# An antibody Fv against a Marinimicrobia DUF1844 protein

A helical tryptophan, touched by both antibody chains, marked the binding site on the DUF1844 domain-containing protein from a Marinimicrobia bacterium. Every structure and outcome here was computed, and none came from an experiment.

Target: MTLQSGLTEDQLFDQLISSIVHTAWLALGRMKHPHTGKVETNLKQAAITIDMLDMLYKRLDRSLKPEEDAYLSSLLGELKDTYEEEIRRQSSGNSSDAPEANA

Starting design: VH: QVQLVQSGAEVKKPGSSVKVSCKASGGIFGYYAISWVRQAPGQGLEWMGGIDMTEGTTNYAQKFQGRVTITADESTSTAYMELSSLRSEDTAVYYCARLDLYLRNPQFWGQGTLVTVSS VL: DIVMTQSPDSLAVSLGERATINCKSSQSVYDDIWKKFFLAWYQQKPGQPPKLLIYWANRRASGVPDRFSGSGSGTDFTLTISSLQAEDVAVYYCQQLVDEPYTFGQGTKVEIK

In silico complex, binder last:
């Protein structure tokens, strides 16, 4: 029995992925929370959320359209890199000044 | 591999309008905007404006305010750029680009649409 | 509007040598929430759309050779091609993506000496 939201399968998939991605960026401290306006970092939640997206990507192996695969693989890479940057930032105590852009 | 497909080249008379389409092939999902960038022959890149594909919010460079209209059809994943009151200096290649609204990295570009304005 | 200024306007470099292109912004392109400089570099060859090389000032886009690197901070940024190849002959552009309108530099033409 479907509740019939009026959304297509593609729209439902986009909403699911967008929800997980939004949560990951919030937990990484890269977005303001919509109703508090605060930026808050929770690296434990970020790791779990990114792991959920990664697990979902792996389980959808070969079922994704090529553009979905490219988007998710690239986005997962960016989320993981940002997580590692935030780990380094917090362990070094580097919370001030704009960082140097290093190649 | 083309991920944004634009409408074909156009020849227009001064004073008329042109509407260029940009279709995201394969229904690219995510939180993104479509930006429009033009390039006159032998010249650099010029940002014209963009549209948030989720909220429908538009922004235009002041140079084009009043002459450009950017719209989107969410059901077809297509953005449109309409430029009115065309002049000879509007002769250019018009590009669309997908701007990820999290990362702001415009990795995907359309092939470009040549618009020639001549009498 | 943030003005983006590139130097030099053109550059001739021998094969295998280092090419360096500078880009200056009239205002900071740093985003305090993202903790990134929203500065991109593009390569454009005749008859083709721009190709993204670098975003966030120093992050290579997917599929871009590692001889391309970006650096800089605040308002001063550099694209470096560590060992110029024949296929690197192109015009290079910087763009800021911190504030709309997302303005470009005027371009730098790179040629083989």
């Amino acid at each position: 029995m479907t509740l019939q939201s009026g959304l297509t399968e593609d729209q439902l998939f986009d909403q699911l992925i967008s929800s997980i991605v939004h949560t990951a960026w919030l937990a990484l401290g890269r977005m303001k929370h919509p109703h508090t306006g605060k930026v808050e970092t929770n690296l434990k939640q970020a790791a779990i959320t990114i792991d959920m997206l990664d697990m979902l990507y792996k389980r959808l192996d070969r079922s994704l359209k090529p553009e979905e695969d490219a988007y998710l693989s690239s986005l997962l890479g960016e989320l993981k890199d940002t997580y590692e940057e935030e780990i380094r930032r917090q362990s070094s105590g580097n919370s001030s000044d704009a960082p140097e852009a290093n190649a | 591999q083309v991920q944004l497909v634009q409408s074909g080249a156009e020849v227009k008379k001064p004073g008329s309008s042109v509407k260029v389409s940009c279709k995201a092939s394969g229904g690219i999902f995510g939180y993104y905007a479509i930006s429009w960038v033009r390039q006159a022959p032998g010249q650099g890149l010029e940002w014209m404006g963009g549209i948030d594909m989720t909220e429908g919010t538009t922004n235009y460079a002041q140079k084009f305010q009043g002459r450009v209209t950017i719209t989107a059809d969410e059901s077809t994943s297509t953005a449109y750029m309409e430029l009115s009151s065309l002049r000879s200096e509007d002769t250019a290649v018009y590009y669309c680009a997908r701007l990820d609204l999290y990362l702001r990295n415009p990795q995907f570009w359309g092939q470009g649409t040549l618009v020639t304005v001549s009498s | 509007d943030i003005v983006m200024t590139q130097s030099p306007d053109s550059l001739a470099v021998s094969l295998g040598e280092r090419a360096t292109i500078n880009c200056k912004s009239s205002q900071s392109v740093y985003d305090d929430i993202w903790k990134k400089f929203f500065l991109a570099w593009y390569q454009q060859k005749p008859g083709q759309p721009p190709k993204l090389l670098i975003y966030w000032a120093n992050r290579r886009a997917s599929g871009v050779p590692d001889r391309f690197s970006g650096s800089g901070s605040g308002t001063d940024f550099t694209l470096t091609i560590s060992s110029l190849q024949a296929e690197d002959v192109a015009v290079y552009y910087c763009q800021q993506l911190v504030d709309e309108p997302y303005t470009f530099g005027q371009g730098t033409k790179v040629e083989i000496k």

Numbering is sequential along each chain. Antibody residues are labelled heavy or light, and all others belong to the target.

## 1. Light W34V

Light W34, in CDR-L1, lay against target W25 and R30 and hydrogen-bonded to the R30 backbone. The valine variant, set against the starting design, was a weaker predicted binder and was dropped. Valine kept only a bond from its own backbone to R30, suggesting that the large ring mattered.

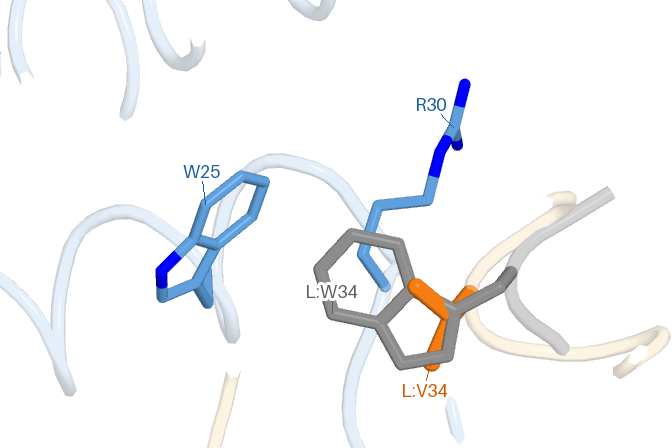
Light W34V with target W25 and R30, the old side chain gray, the new one orange and the target residues blue. Dashes in these pictures mark polar contacts in a single prediction; the description keeps to bonds found in a majority of the models.

## 2. Heavy Y31F

Heavy Y31, in CDR-H1, grazed target H22 and Y71. When phenylalanine was modeled there, the complex was destabilized. The new ring rested on S18 and H22, so the contacts did not explain the loss.

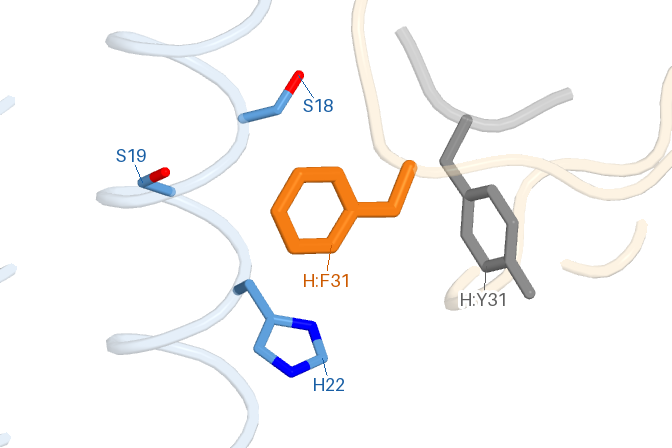
Heavy Y31F with target S18, S19 and H22.

## 3. Light K35R and light N58K

Light K35, in CDR-L1, touched target R89 near the likewise positive R30, while light N58, in CDR-L2, hydrogen-bonded to the N102 backbone. The variant's predicted grip tightened, and it became the working design. Light R35 formed a salt bridge with E86 despite the nearby arginines, and light K58 merely brushed E100. The bridge may have helped, but neither change was tested alone.

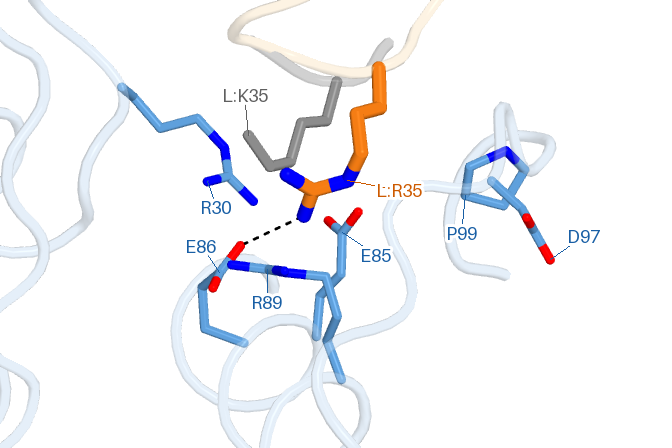
Light K35R with target R30, E85, E86, R89, D97 and P99.

## 4. Light I33D

Light I33, in CDR-L1, nestled among target R30, K32 and V39. The aspartate variant was a far weaker predicted binder than the working design. Only the V39 contact survived. Although R30 and K32 are positive, they probably offered this position a nonpolar surface, poorly suited to a short carboxylate.

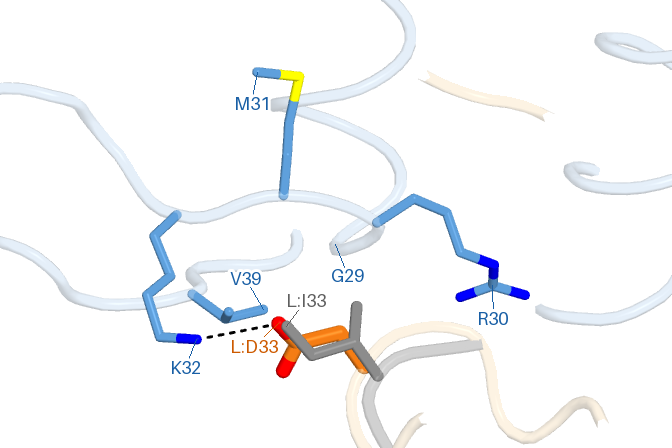
Light I33D with target G29, R30, M31, K32 and V39.

## 5. Heavy Y102F and light R35K

Heavy Y102, in CDR-H3, covered target V21, H22, W25 and M31 and hydrogen-bonded to H22; light R35 bridged to E86. When both changes were modeled, the complex was greatly destabilized. Phenylalanine lost H22 and lysine lost the bridge, either of which could have contributed.

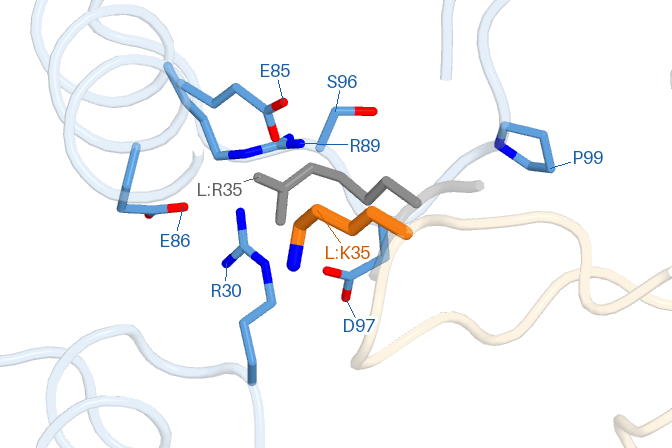
Light R35K with target R30, E85, E86, R89, S96, D97 and P99.

## 6. Heavy F108P

Heavy F108, in CDR-H3, leaned on target Y71. The proline variant's computed grip tightened, and the change was kept. Proline made no lasting target contact, while the heavy G30 backbone bond moved from S18 to D14. Its rigid ring may have favored a useful loop shape.

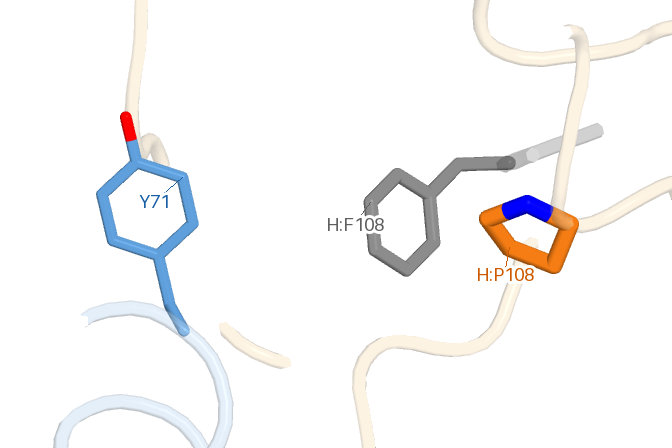
Heavy F108P with target Y71.

## 7. Heavy L103I

Heavy L103, in CDR-H3, touched target W25 and E78. The isoleucine variant was an equivalent predicted binder, and leucine stayed. Isoleucine held W25 but lost E78, suggesting that nonpolar contact with the tryptophan mattered more.

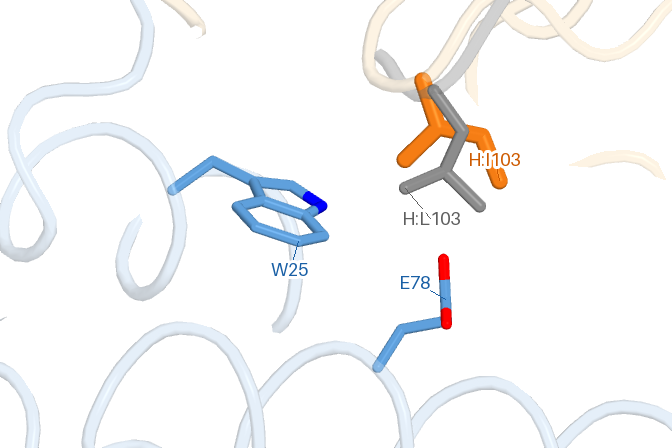
Heavy L103I with target W25 and E78.

## 8. Heavy Y102R and light R35K

Heavy Y102 now lay over target V21, W25 and M31, and light R35 paired with E86. When these changes were modeled, the complex was strongly destabilized. Heavy R102 hydrogen-bonded to H22 but left V21, and lysine again lost E86. Placing a charge on a largely nonpolar patch may have added to the cost.

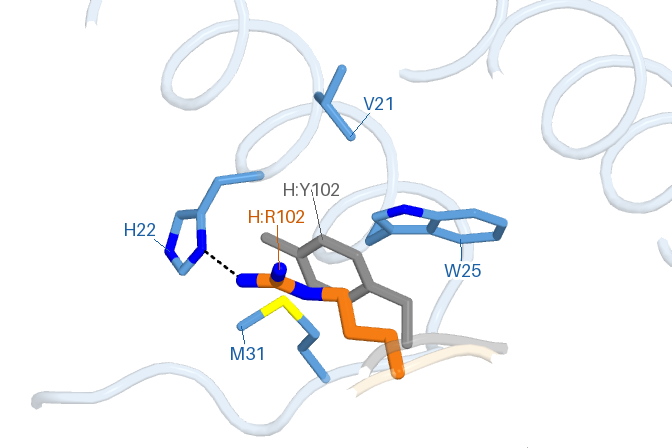
Heavy Y102R with target V21, H22, W25 and M31.

## 9. Heavy Y102F and light W34F

Both original rings touched target W25, and light W34 also bonded to the R30 backbone. The variant's predicted grip loosened sharply. The phenylalanines preserved the packing, but that hydrogen bond vanished and the pose shifted, with heavy I28 replacing heavy F29 against F13, E68 and Y71. The rings' polar groups may have helped position the antibody.

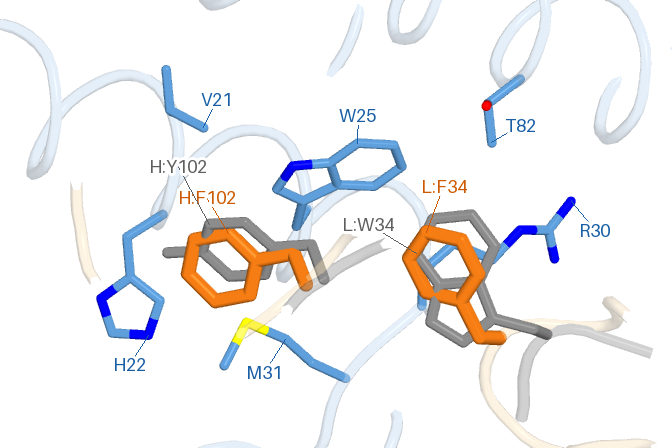
Heavy Y102F and light W34F with target V21, H22, W25, R30, M31 and T82.

## 10. Heavy D52F

Heavy D52, in CDR-H2, had no persistent target contact. The phenylalanine variant, set against the working design, was a weaker predicted binder. The new ring found no partner either, so direct contacts left the result unexplained.

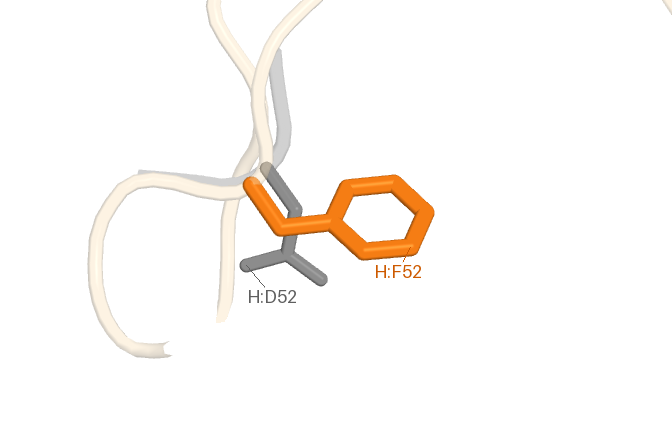
Heavy D52F, with no target residue close enough to draw.

## 11. Light D32S

Light D32, in CDR-L1, stood clear of the target. When serine was modeled, the complex's stability was essentially unaffected, and aspartate stayed. Serine also stood clear, consistent with a position contributing little to the interface.

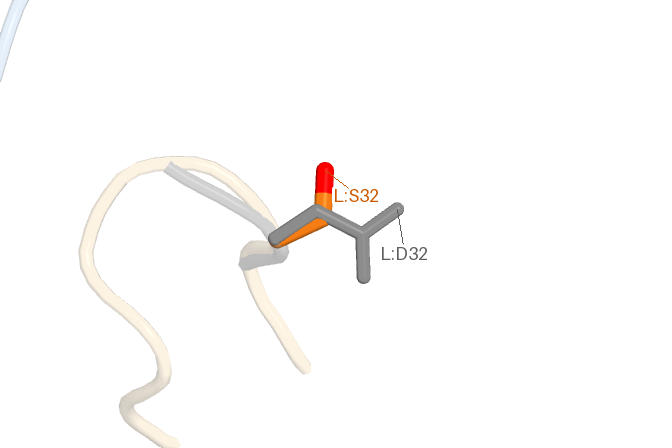
Light D32S, with no target residue near enough to show.

## 12. Heavy N105R

Heavy N105, in CDR-H3, had no regular partner on the target. The arginine variant's predicted grip neither tightened nor loosened, and it was not kept. Arginine bridged to E78, perhaps gaining only enough to offset the cost of shedding water and fixing a flexible side chain.

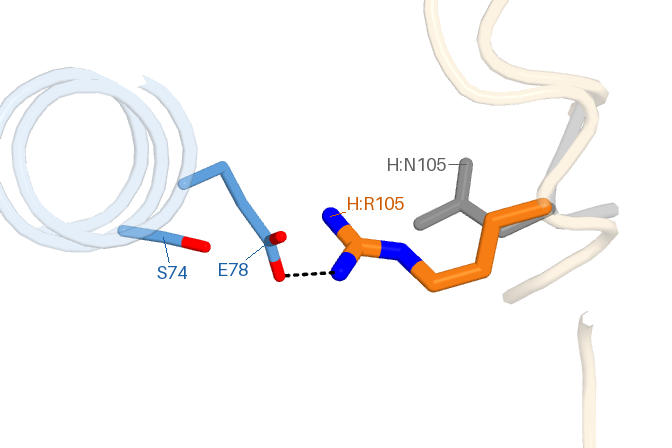
Heavy N105R with target S74 and E78.

## 13. Heavy G30S and light W34F

The backbone of heavy G30, in CDR-H1, bonded to target D14, while light W34 engaged W25 and R30. The variant was a far weaker predicted binder. Serine's backbone bonded to S18 instead. Phenylalanine kept the packing and bonded to R30 through its own backbone, but lost tryptophan's bond to the R30 backbone. Either change could have been responsible.

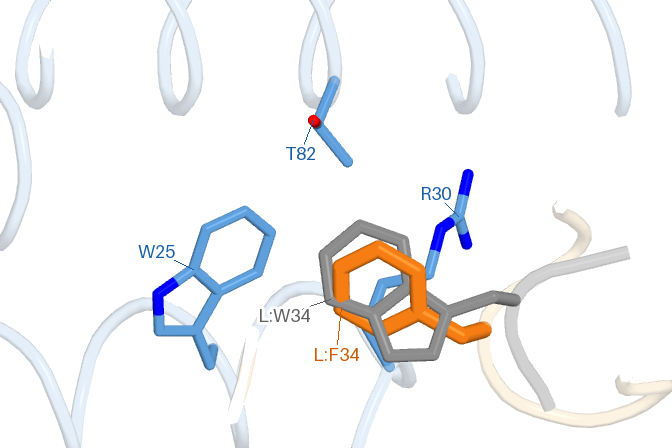
Light W34F with target W25, R30 and T82.

## 14. Light R35E

Light R35 bridged to target E86 beside R30 and R89. When glutamate was modeled, the complex was destabilized. Glutamate touched only S95, and the pose shifted, pulling heavy F29 from F13, E68 and Y71. Pairing with E86 apparently outweighed repulsion from the neighboring arginines.

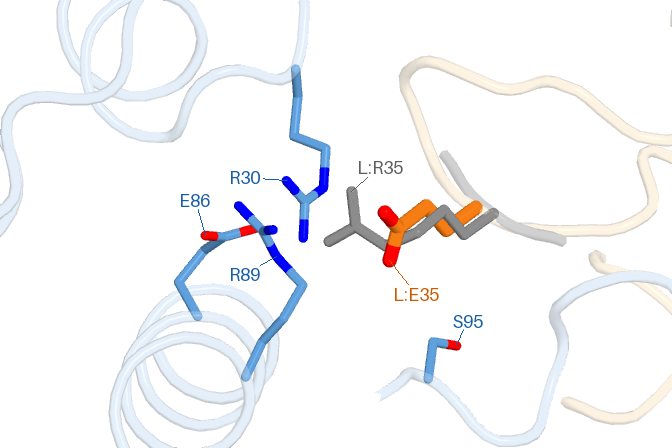
Light R35E with target R30, E86, R89 and S95.

## 15. Heavy Y102F and light R59D

Heavy Y102 covered target V21, W25 and M31, and light R59, in CDR-L2, bridged to E78 and D81. The variant's computed grip loosened greatly. Phenylalanine lost V21, and aspartate disengaged from the target. An acid facing acids was a plausible cause, though it was not isolated.

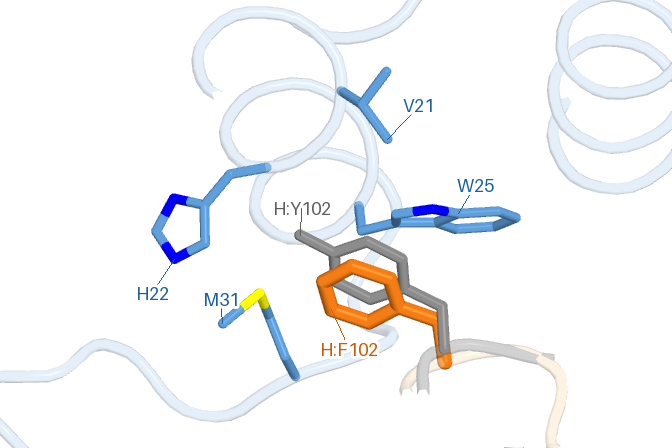
Heavy Y102F with target V21, H22, W25 and M31.

## 16. Heavy L103K and light R35S

Heavy L103 rested on target W25 and E78, and light R35 engaged E86 and R89. The variant was a weaker predicted binder than the working design. Lysine bridged to E78 but left W25, serine lost E86, and the pose shifted. Light Y55 also lost E78 and light R59 lost D81, so the new bridge probably could not repay the combined losses.

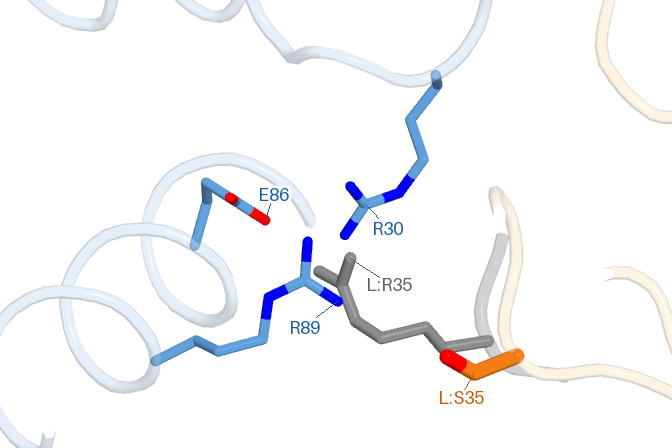
Light R35S with target R30, E86 and R89.

## 17. Light Y55R

Light Y55, a framework residue, hydrogen-bonded to target E78. When arginine was modeled, the complex was stabilized, and the change was kept. A salt bridge replaced the hydrogen bond, likely a better match for the acidic patch that light R59 already engaged.

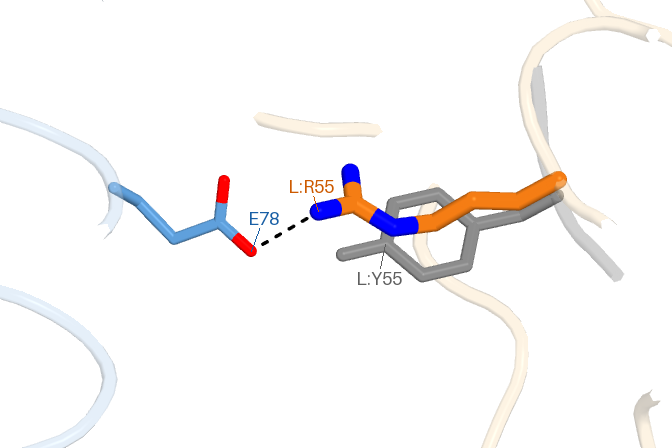
Light Y55R with target E78.

## The final design and what the target favored

The best design carried heavy F108P with light K35R, light Y55R and light N58K. It was predicted to bind far better than the start, with a confidently modeled interface.

Final design: VH: QVQLVQSGAEVKKPGSSVKVSCKASGGIFGYYAISWVRQAPGQGLEWMGGIDMTEGTTNYAQKFQGRVTITADESTSTAYMELSSLRSEDTAVYYCARLDLYLRNPQPWGQGTLVTVSS VL: DIVMTQSPDSLAVSLGERATINCKSSQSVYDDIWRKFFLAWYQQKPGQPPKLLIRWAKRRASGVPDRFSGSGSGTDFTLTISSLQAEDVAVYYCQQLVDEPYTFGQGTKVEIK

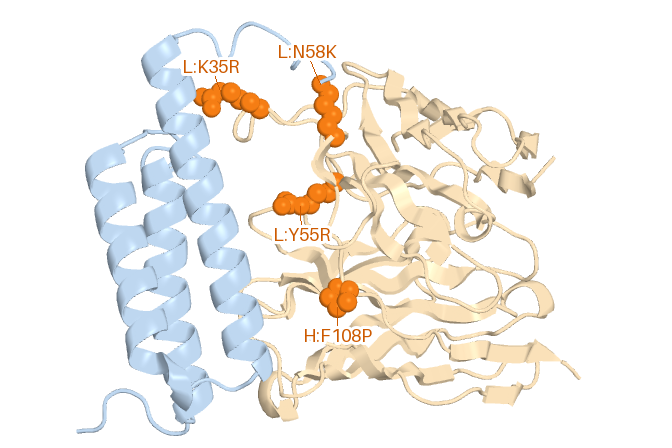
The final complex, with the target pale blue, the binder pale orange and side chains that differ from the start as orange spheres.

The predictions favored nonpolar cover around target W25: tryptophan at light 34, leucine or isoleucine at heavy 103, and probably tyrosine at heavy 102, which was never changed alone. Light I33 covered the adjoining target loop. Heavy F29, never varied, lay among F13, I17 and Y71, while the heavy G30 backbone held D14. Proline was preferred to phenylalanine at heavy 108, apparently for an indirect reason.

Along the acidic helix, the models favored positive side chains, with light R55 and light R59 at E78, the latter also reaching D81, and light R35 at E86. The unvaried light K36 paired with E85. The predictions argued against shrinking light W34, putting acids at light 33, light 35 or probably light 59, and placing phenylalanine at heavy 31 or heavy 52. An added salt bridge was no guarantee of a predicted gain: reaching E78 helped from light 55 but made no clear difference from heavy 105.